Fitting a minibinder to a Campylobacter CheX-like protein

How do you cover a patch of oily side chains when charged and polar groups sit right beside it? That is the problem posed by this chemotaxis phosphatase CheX-like domain-containing protein from an unclassified Campylobacter, whose helices present phenylalanines and leucines next to acidic residues and a partly polar loop. Every structure and binding effect here is computed, not measured.

The target sequence is: MFRAVEDSIKHFFEEILKGKLTQREHIEGELYGAAIMLKSEIEGEFNFYLFFSKEVFEHFRLVFLQNVTFHEGDFCDLAKECANEIIGYAKMKLNEKGGDYVLGIPEYLGRVDFENFKLDRALTFDLNGALLRVGYKKI

The 90-residue starting binder is: DKKLNFKFKLDKKNKTVEVTASSDSPKYNDTLLSFYELIVLLILRELKENAPKTQTKEEVREELEDFFDKLDADVSDDVIDELIDWIYSN

This is the structural model for those sequences.
């Protein structure tokens, strides 16, 4: 299950957004969060959490237009769409292999401190110098 | 081929734009199309707010052309003309 999410993160940021993604251990700075649930009657329920530095959103801008700045008011929609795409693609791949996963509705968490979240599993990535973390807590 | 297509509904009076993305390629599912719709919308809004104060129409045209090229989007010169007219409208 989490391997499919890792593959989706790489697909989205490397293949779709043409970024360079490397794995890291530590994340710091101000983060903006989204949550989305992935449910299975067989495997259980998983709250996925995605934490983005604002520089990840600025990377979308740098890929597309260098002189445009996204405002903090835009981060809600950006974070939720990323969560929906990343976890939704993973759900699709898991179900192609016989899974019974159902995707929930993304929720914006606003500015978050990652130390307040205890995740069962998580990965941290560097996207061209911008940090993000994705993980889950099983319910 | 692997082209992303956009339709724009421009409203000069209300200063709004609606962005619709589509593609015949299986590479683009509905959630990815929605992501691109959001990105294009946010970029156009930012340009309309700030570009008339800081950039010429030619500078914005070059940026939009580069932007759509990076998306592998087929956007005609006429559509780019309409976007620029909208961005610089009052």

The binder lays its first helix across the site, with support from its second. Each design makes one or two swaps in the template, the best binder so far.

The complex bearing E46S is likely tighter than the starting one. Glutamate, on the binder's first helix, touches target V68 and hydrogen-bonds to H71. Serine keeps V68 and bonds to the target backbone at T69, while binder R45 and E49 take over H71. The shorter side chain may let the helix settle against this loop. This design becomes the template.

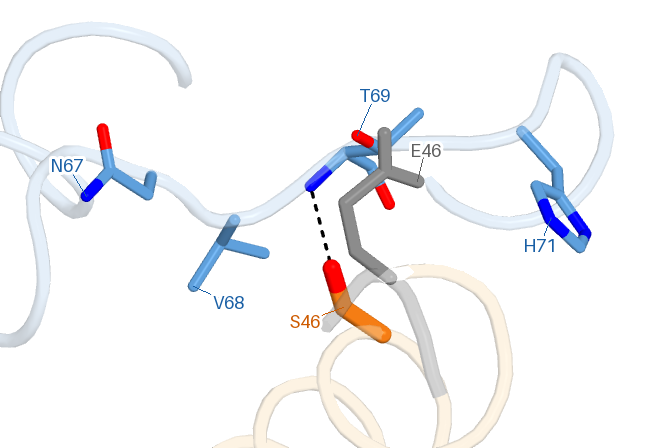
E46S, with the old side chain in gray, the new in orange, and target V68, T69 and H71 in blue. The close-ups each come from a single predicted structure, whose polar contacts are dashed; some don't hold up in repeat predictions, and the text doesn't count them.

Introducing T31N is predicted to leave binding about the same. Both residues, early in the first helix, rest against target N84 and E85. The hydrogen bond moves from E85 to N84, apparently an even trade, and the template keeps threonine.

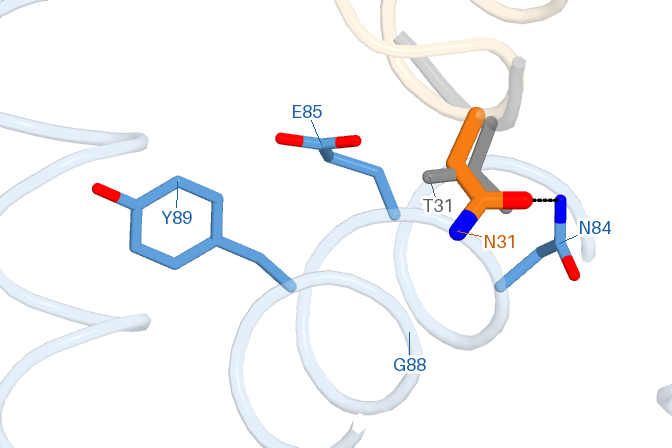
T31N beside target N84 and E85.

Computationally, the binder carrying L42Y binds far less favorably than the template. Leucine, midway along the first helix, meets target F70, D74 and L78. Tyrosine keeps these and adds a hydrogen bond to the D74 backbone, so the contacts hardly explain the loss. The ring may be too bulky.

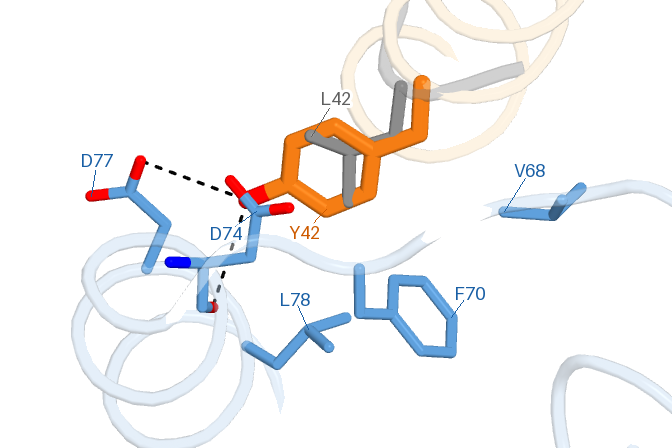
L42Y among target F70, D74 and L78.

Evaluated together, L32K and S46T greatly hurt predicted binding. Lysine gives up leucine's hydrophobic contact with target I16, whereas threonine preserves serine's contacts with target V68 and T69. That casts suspicion on lysine, though neither swap is tested alone.

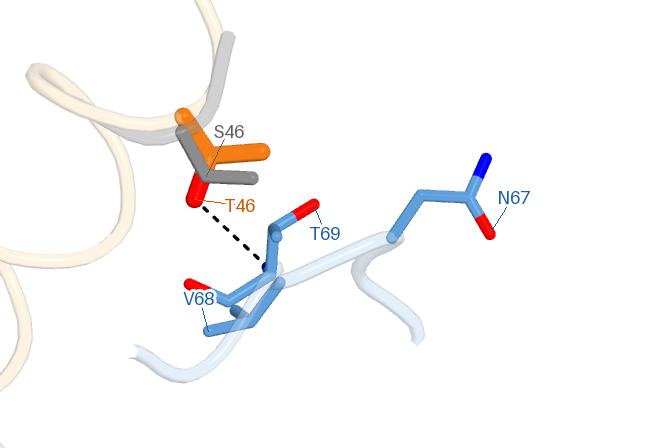
S46T beside target N67, V68 and T69.

With N29S, the complex is likely tighter than with the template. Asparagine, in a binder loop, leans on target M92, while serine only grazes M92 and E85. No new contact accounts for the gain. N29S joins E46S in the template.

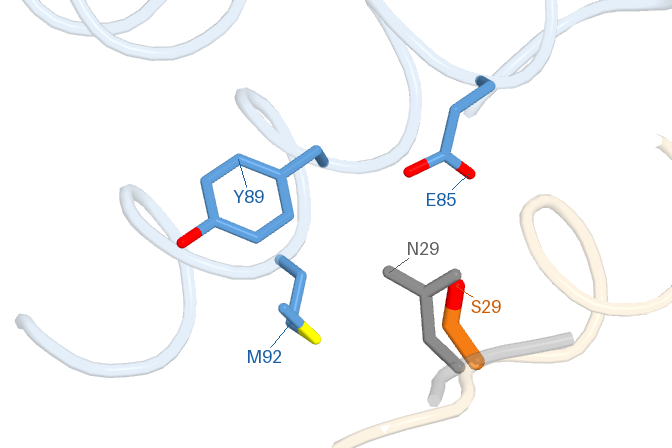
N29S near target E85, Y89 and M92.

Introducing T31Y and I43T is expected to raise binding. Binder T31 touches target N84 and bonds to E85; tyrosine spreads across N84, E85, G88, M92 and L103 and hydrogen-bonds to K91. Further along the binder helix, T43 largely lets go of target L65, which binder I39 picks up. The ring's coverage plausibly helps, but the gain belongs to the pair, and both enter the template.

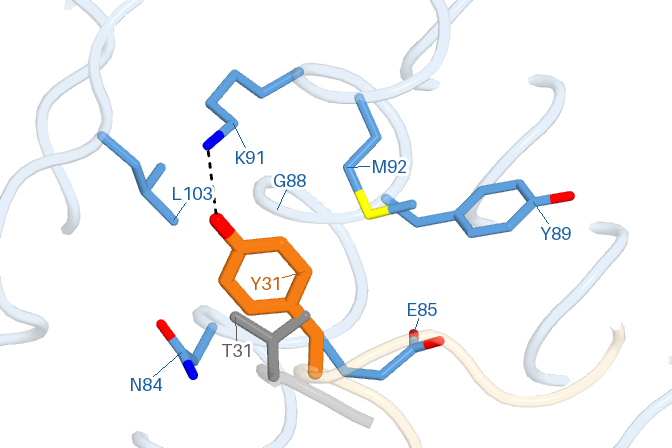
T31Y with target N84, E85, G88, K91, M92 and L103.

In the model, the R45M binder binds less favorably than the template. Arginine reaches from the first helix to form a salt bridge with target D74, lie against H71 and hydrogen-bond to the T69 backbone. Methionine, with no charge or side-chain donor, finds no lasting partner.

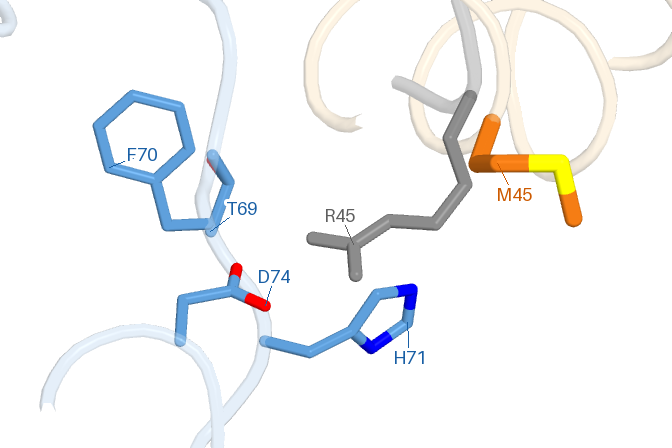
R45M near target T69, H71 and D74.

The pairing of S29W and I39M sharply hurts computed binding. In the binder loop, tryptophan trades target M92 for E85 and Y89, and binder Y31 also loses M92. On the helix, methionine keeps target F64 but exchanges L65 for F60. Either change of shape could disturb the fit.

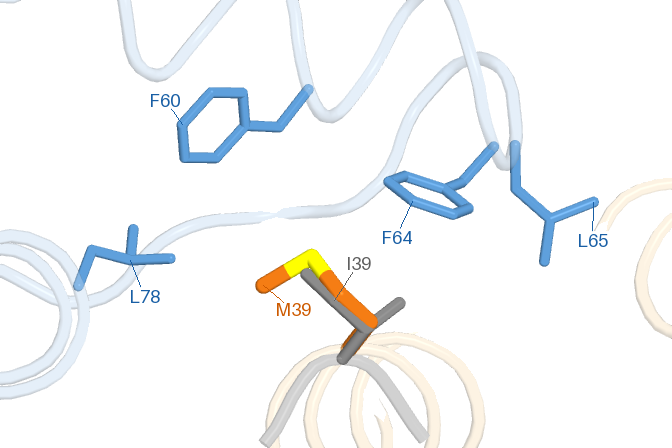
I39M among target F60, F64 and L65.

The complex bearing L32P and S34A is likely looser than the template's. Proline loses leucine's contact with target I16, alanine loses serine's hydrogen bond to target E81, and binder Y31 no longer bonds to target K91. Proline may also distort the first helix, but the two effects cannot be separated.

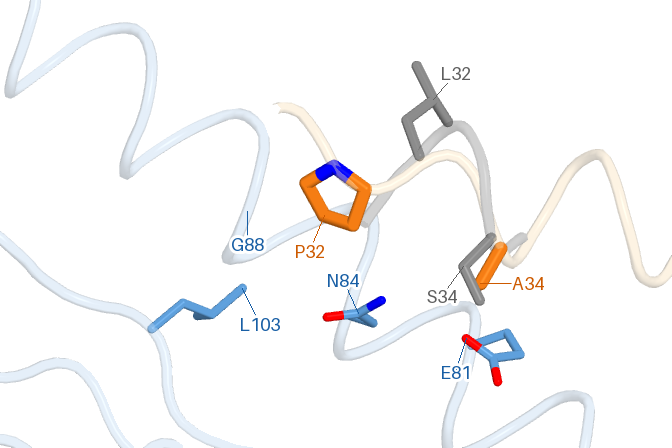
L32P and S34A near target E81, N84 and G88, with the old binder laid onto the new pose.

Introducing Y36V is predicted to lower binding. Tyrosine on the first helix lies against target F64, and valine seems too short to replace this meeting of aromatic residues. Neighboring binder F35 also loses target L17.

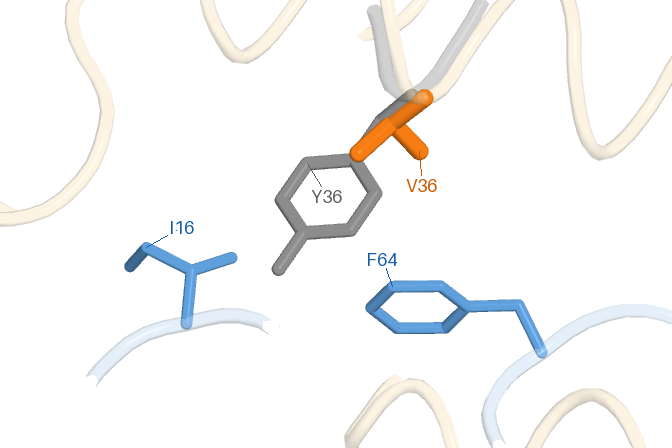
Y36V with target I16 and F64.

Computationally, the binder carrying L71Y compares unfavorably with the template. This second-helix position touches target F64 either way, but its neighbors shift: binder F67 loses F64, and binder F35 trades target L17 and F60 for it. The larger ring probably unsettles this hydrophobic cluster.

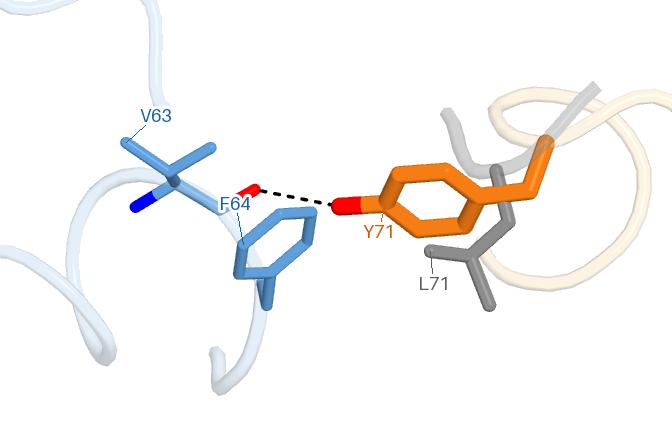
L71Y beside target V63 and F64.

When evaluated, Y31L hurts predicted binding. Leucine retains target N84 and G88 but gives up E85, M92, L103 and the hydrogen bond to K91. Binder L32 regains target E85, apparently too little to make up for tyrosine's reach.

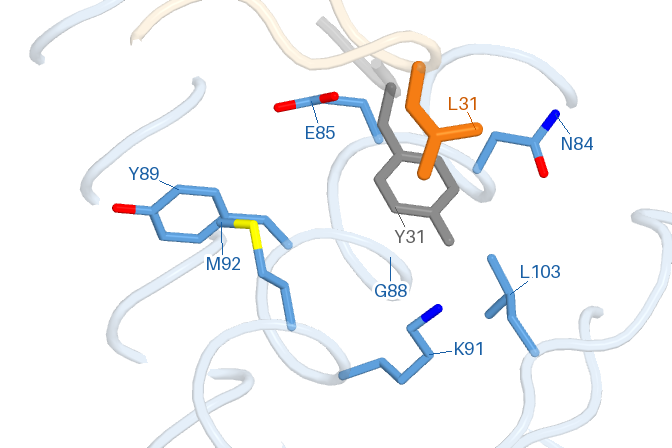
Y31L with target N84, G88, K91 and M92.

With R45N, the complex is likely looser than with the template. Asparagine can form hydrogen bonds, yet it holds none of arginine's links to target T69, H71 and D74. Taken with methionine, this suggests the position needs length and a positively charged tip together.

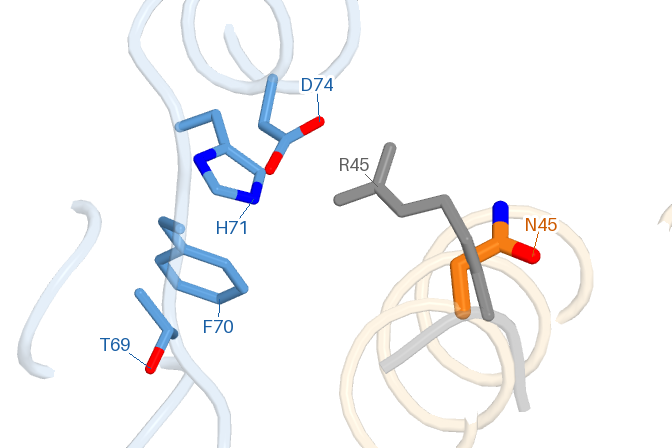
R45N near target T69, H71 and D74.

Introducing Y31E is expected to lower binding. Of tyrosine's partners on the target, glutamate keeps only N84 and E85, and it forms no salt bridge with K91. Less coverage and a negative charge beside E85 may both contribute.

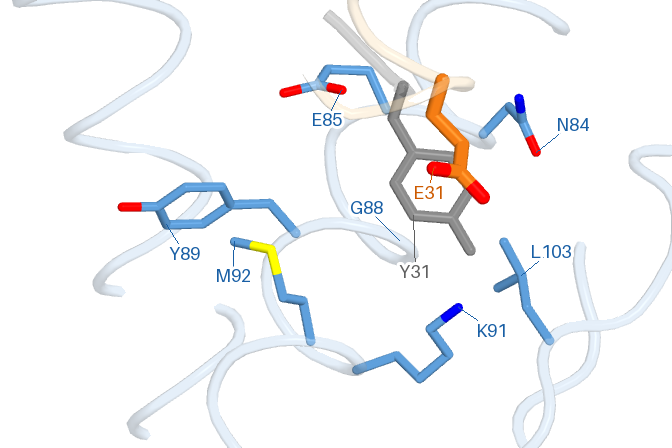
Y31E with target N84, E85 and K91.

As modelled, the L42R binder binds much less favorably than the template. Arginine gains salt bridges to target D74 and D77 but abandons leucine's contact with L78, and binder R45 loses target T69 and H71. The new charge pairs seem a poor substitute for that fit.

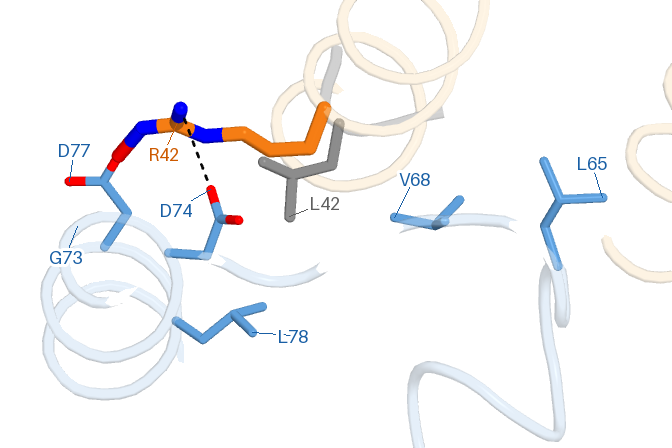
L42R among target D74, D77 and L78.

The swap L42M hurts computed binding. Methionine keeps target D74 and L78 and adds L65 and F70, but binder R45 loses its bond to target T69, and binder F35 loses target F60. With tyrosine and arginine also falling short, leucine's compact shape appears to matter more than extra contacts.

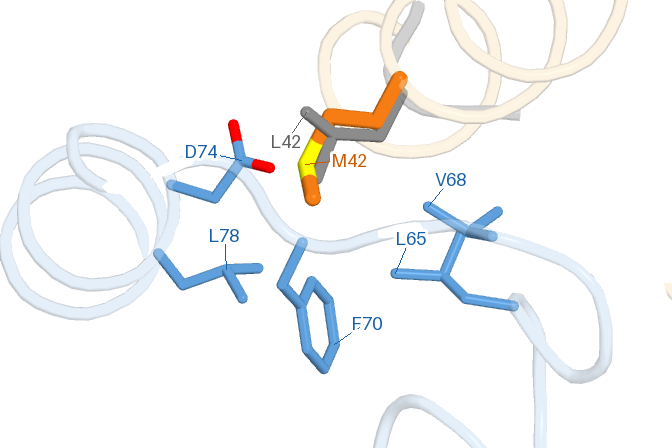
L42M among target L65, F70, D74 and L78.

The complex bearing S46L is likely looser than the template's. Leucine touches the target loop from V68 through H71 but cannot make serine's hydrogen bond to the T69 backbone. It also seems to crowd out binder R45, which loses target T69 and H71.

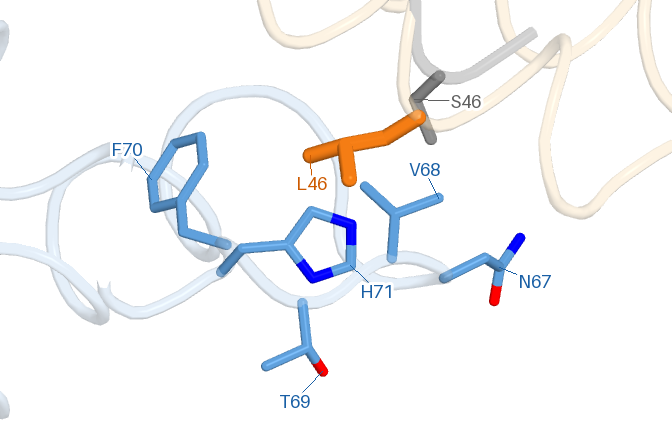
S46L beside target V68, T69, F70 and H71.

Introducing N50L and L71Y is predicted to lower binding. Leucine, late in the first helix, removes asparagine's hydrogen bond to target T69, while tyrosine leaves target F64 and only brushes V63. Since L71Y is unfavorable alone, the effect of N50L remains uncertain.

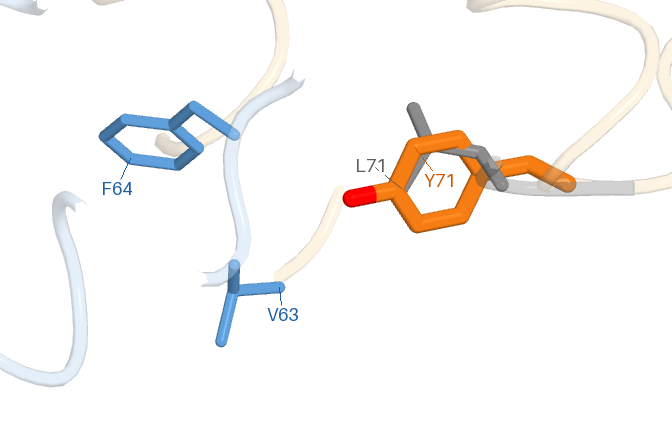
L71Y in the double swap, with target V63 and F64.

The best design carries N29S, T31Y, I43T and E46S. It is predicted to bind far better than the starting binder, and its interface is modelled with confidence.

Its sequence is: DKKLNFKFKLDKKNKTVEVTASSDSPKYSDYLLSFYELIVLLTLRSLKENAPKTQTKEEVREELEDFFDKLDADVSDDVIDELIDWIYSN

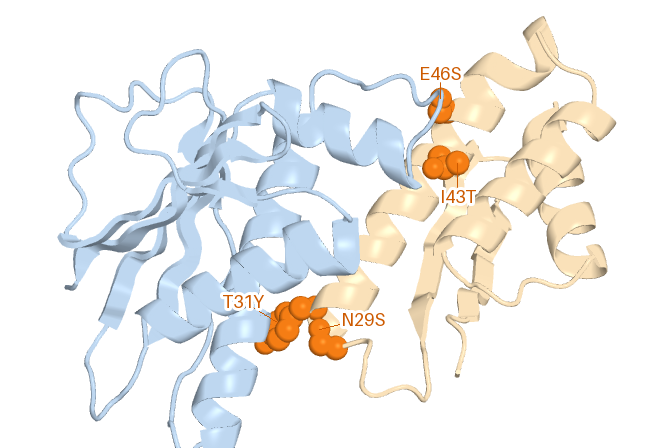
The final complex, with the target in pale blue, the binder in pale orange, and side chains that differ from the start as orange spheres.

The predictions favor a binder helix with a closely fitted hydrophobic face. Binder L32, F35, Y36, L38, I39 and L42 cover target F12, I16, L17, F60, F64, L65 and L78, while binder F67 and L71 meet target F64 from the second helix. Among the residues tried, leucine is preferred at binder positions 42 and 71, and tyrosine at 36. Position 31 does best with tyrosine, whose ring covers the surface around target G88 and whose hydroxyl can bond to K91.

Around that face, the predictions favor polar side chains of suitable length: serine at binder position 29, another serine at 46 to meet the target's T69 backbone, and arginine at 45 to reach target D74. Binder S34, E49, N50 and K70 supply further hydrogen bonds. The swaps to avoid are those that remove the rings at binder positions 31 and 36, strip the charge from 45, or put longer or bulkier side chains at 42, 46 and 71, even when they offer new contacts.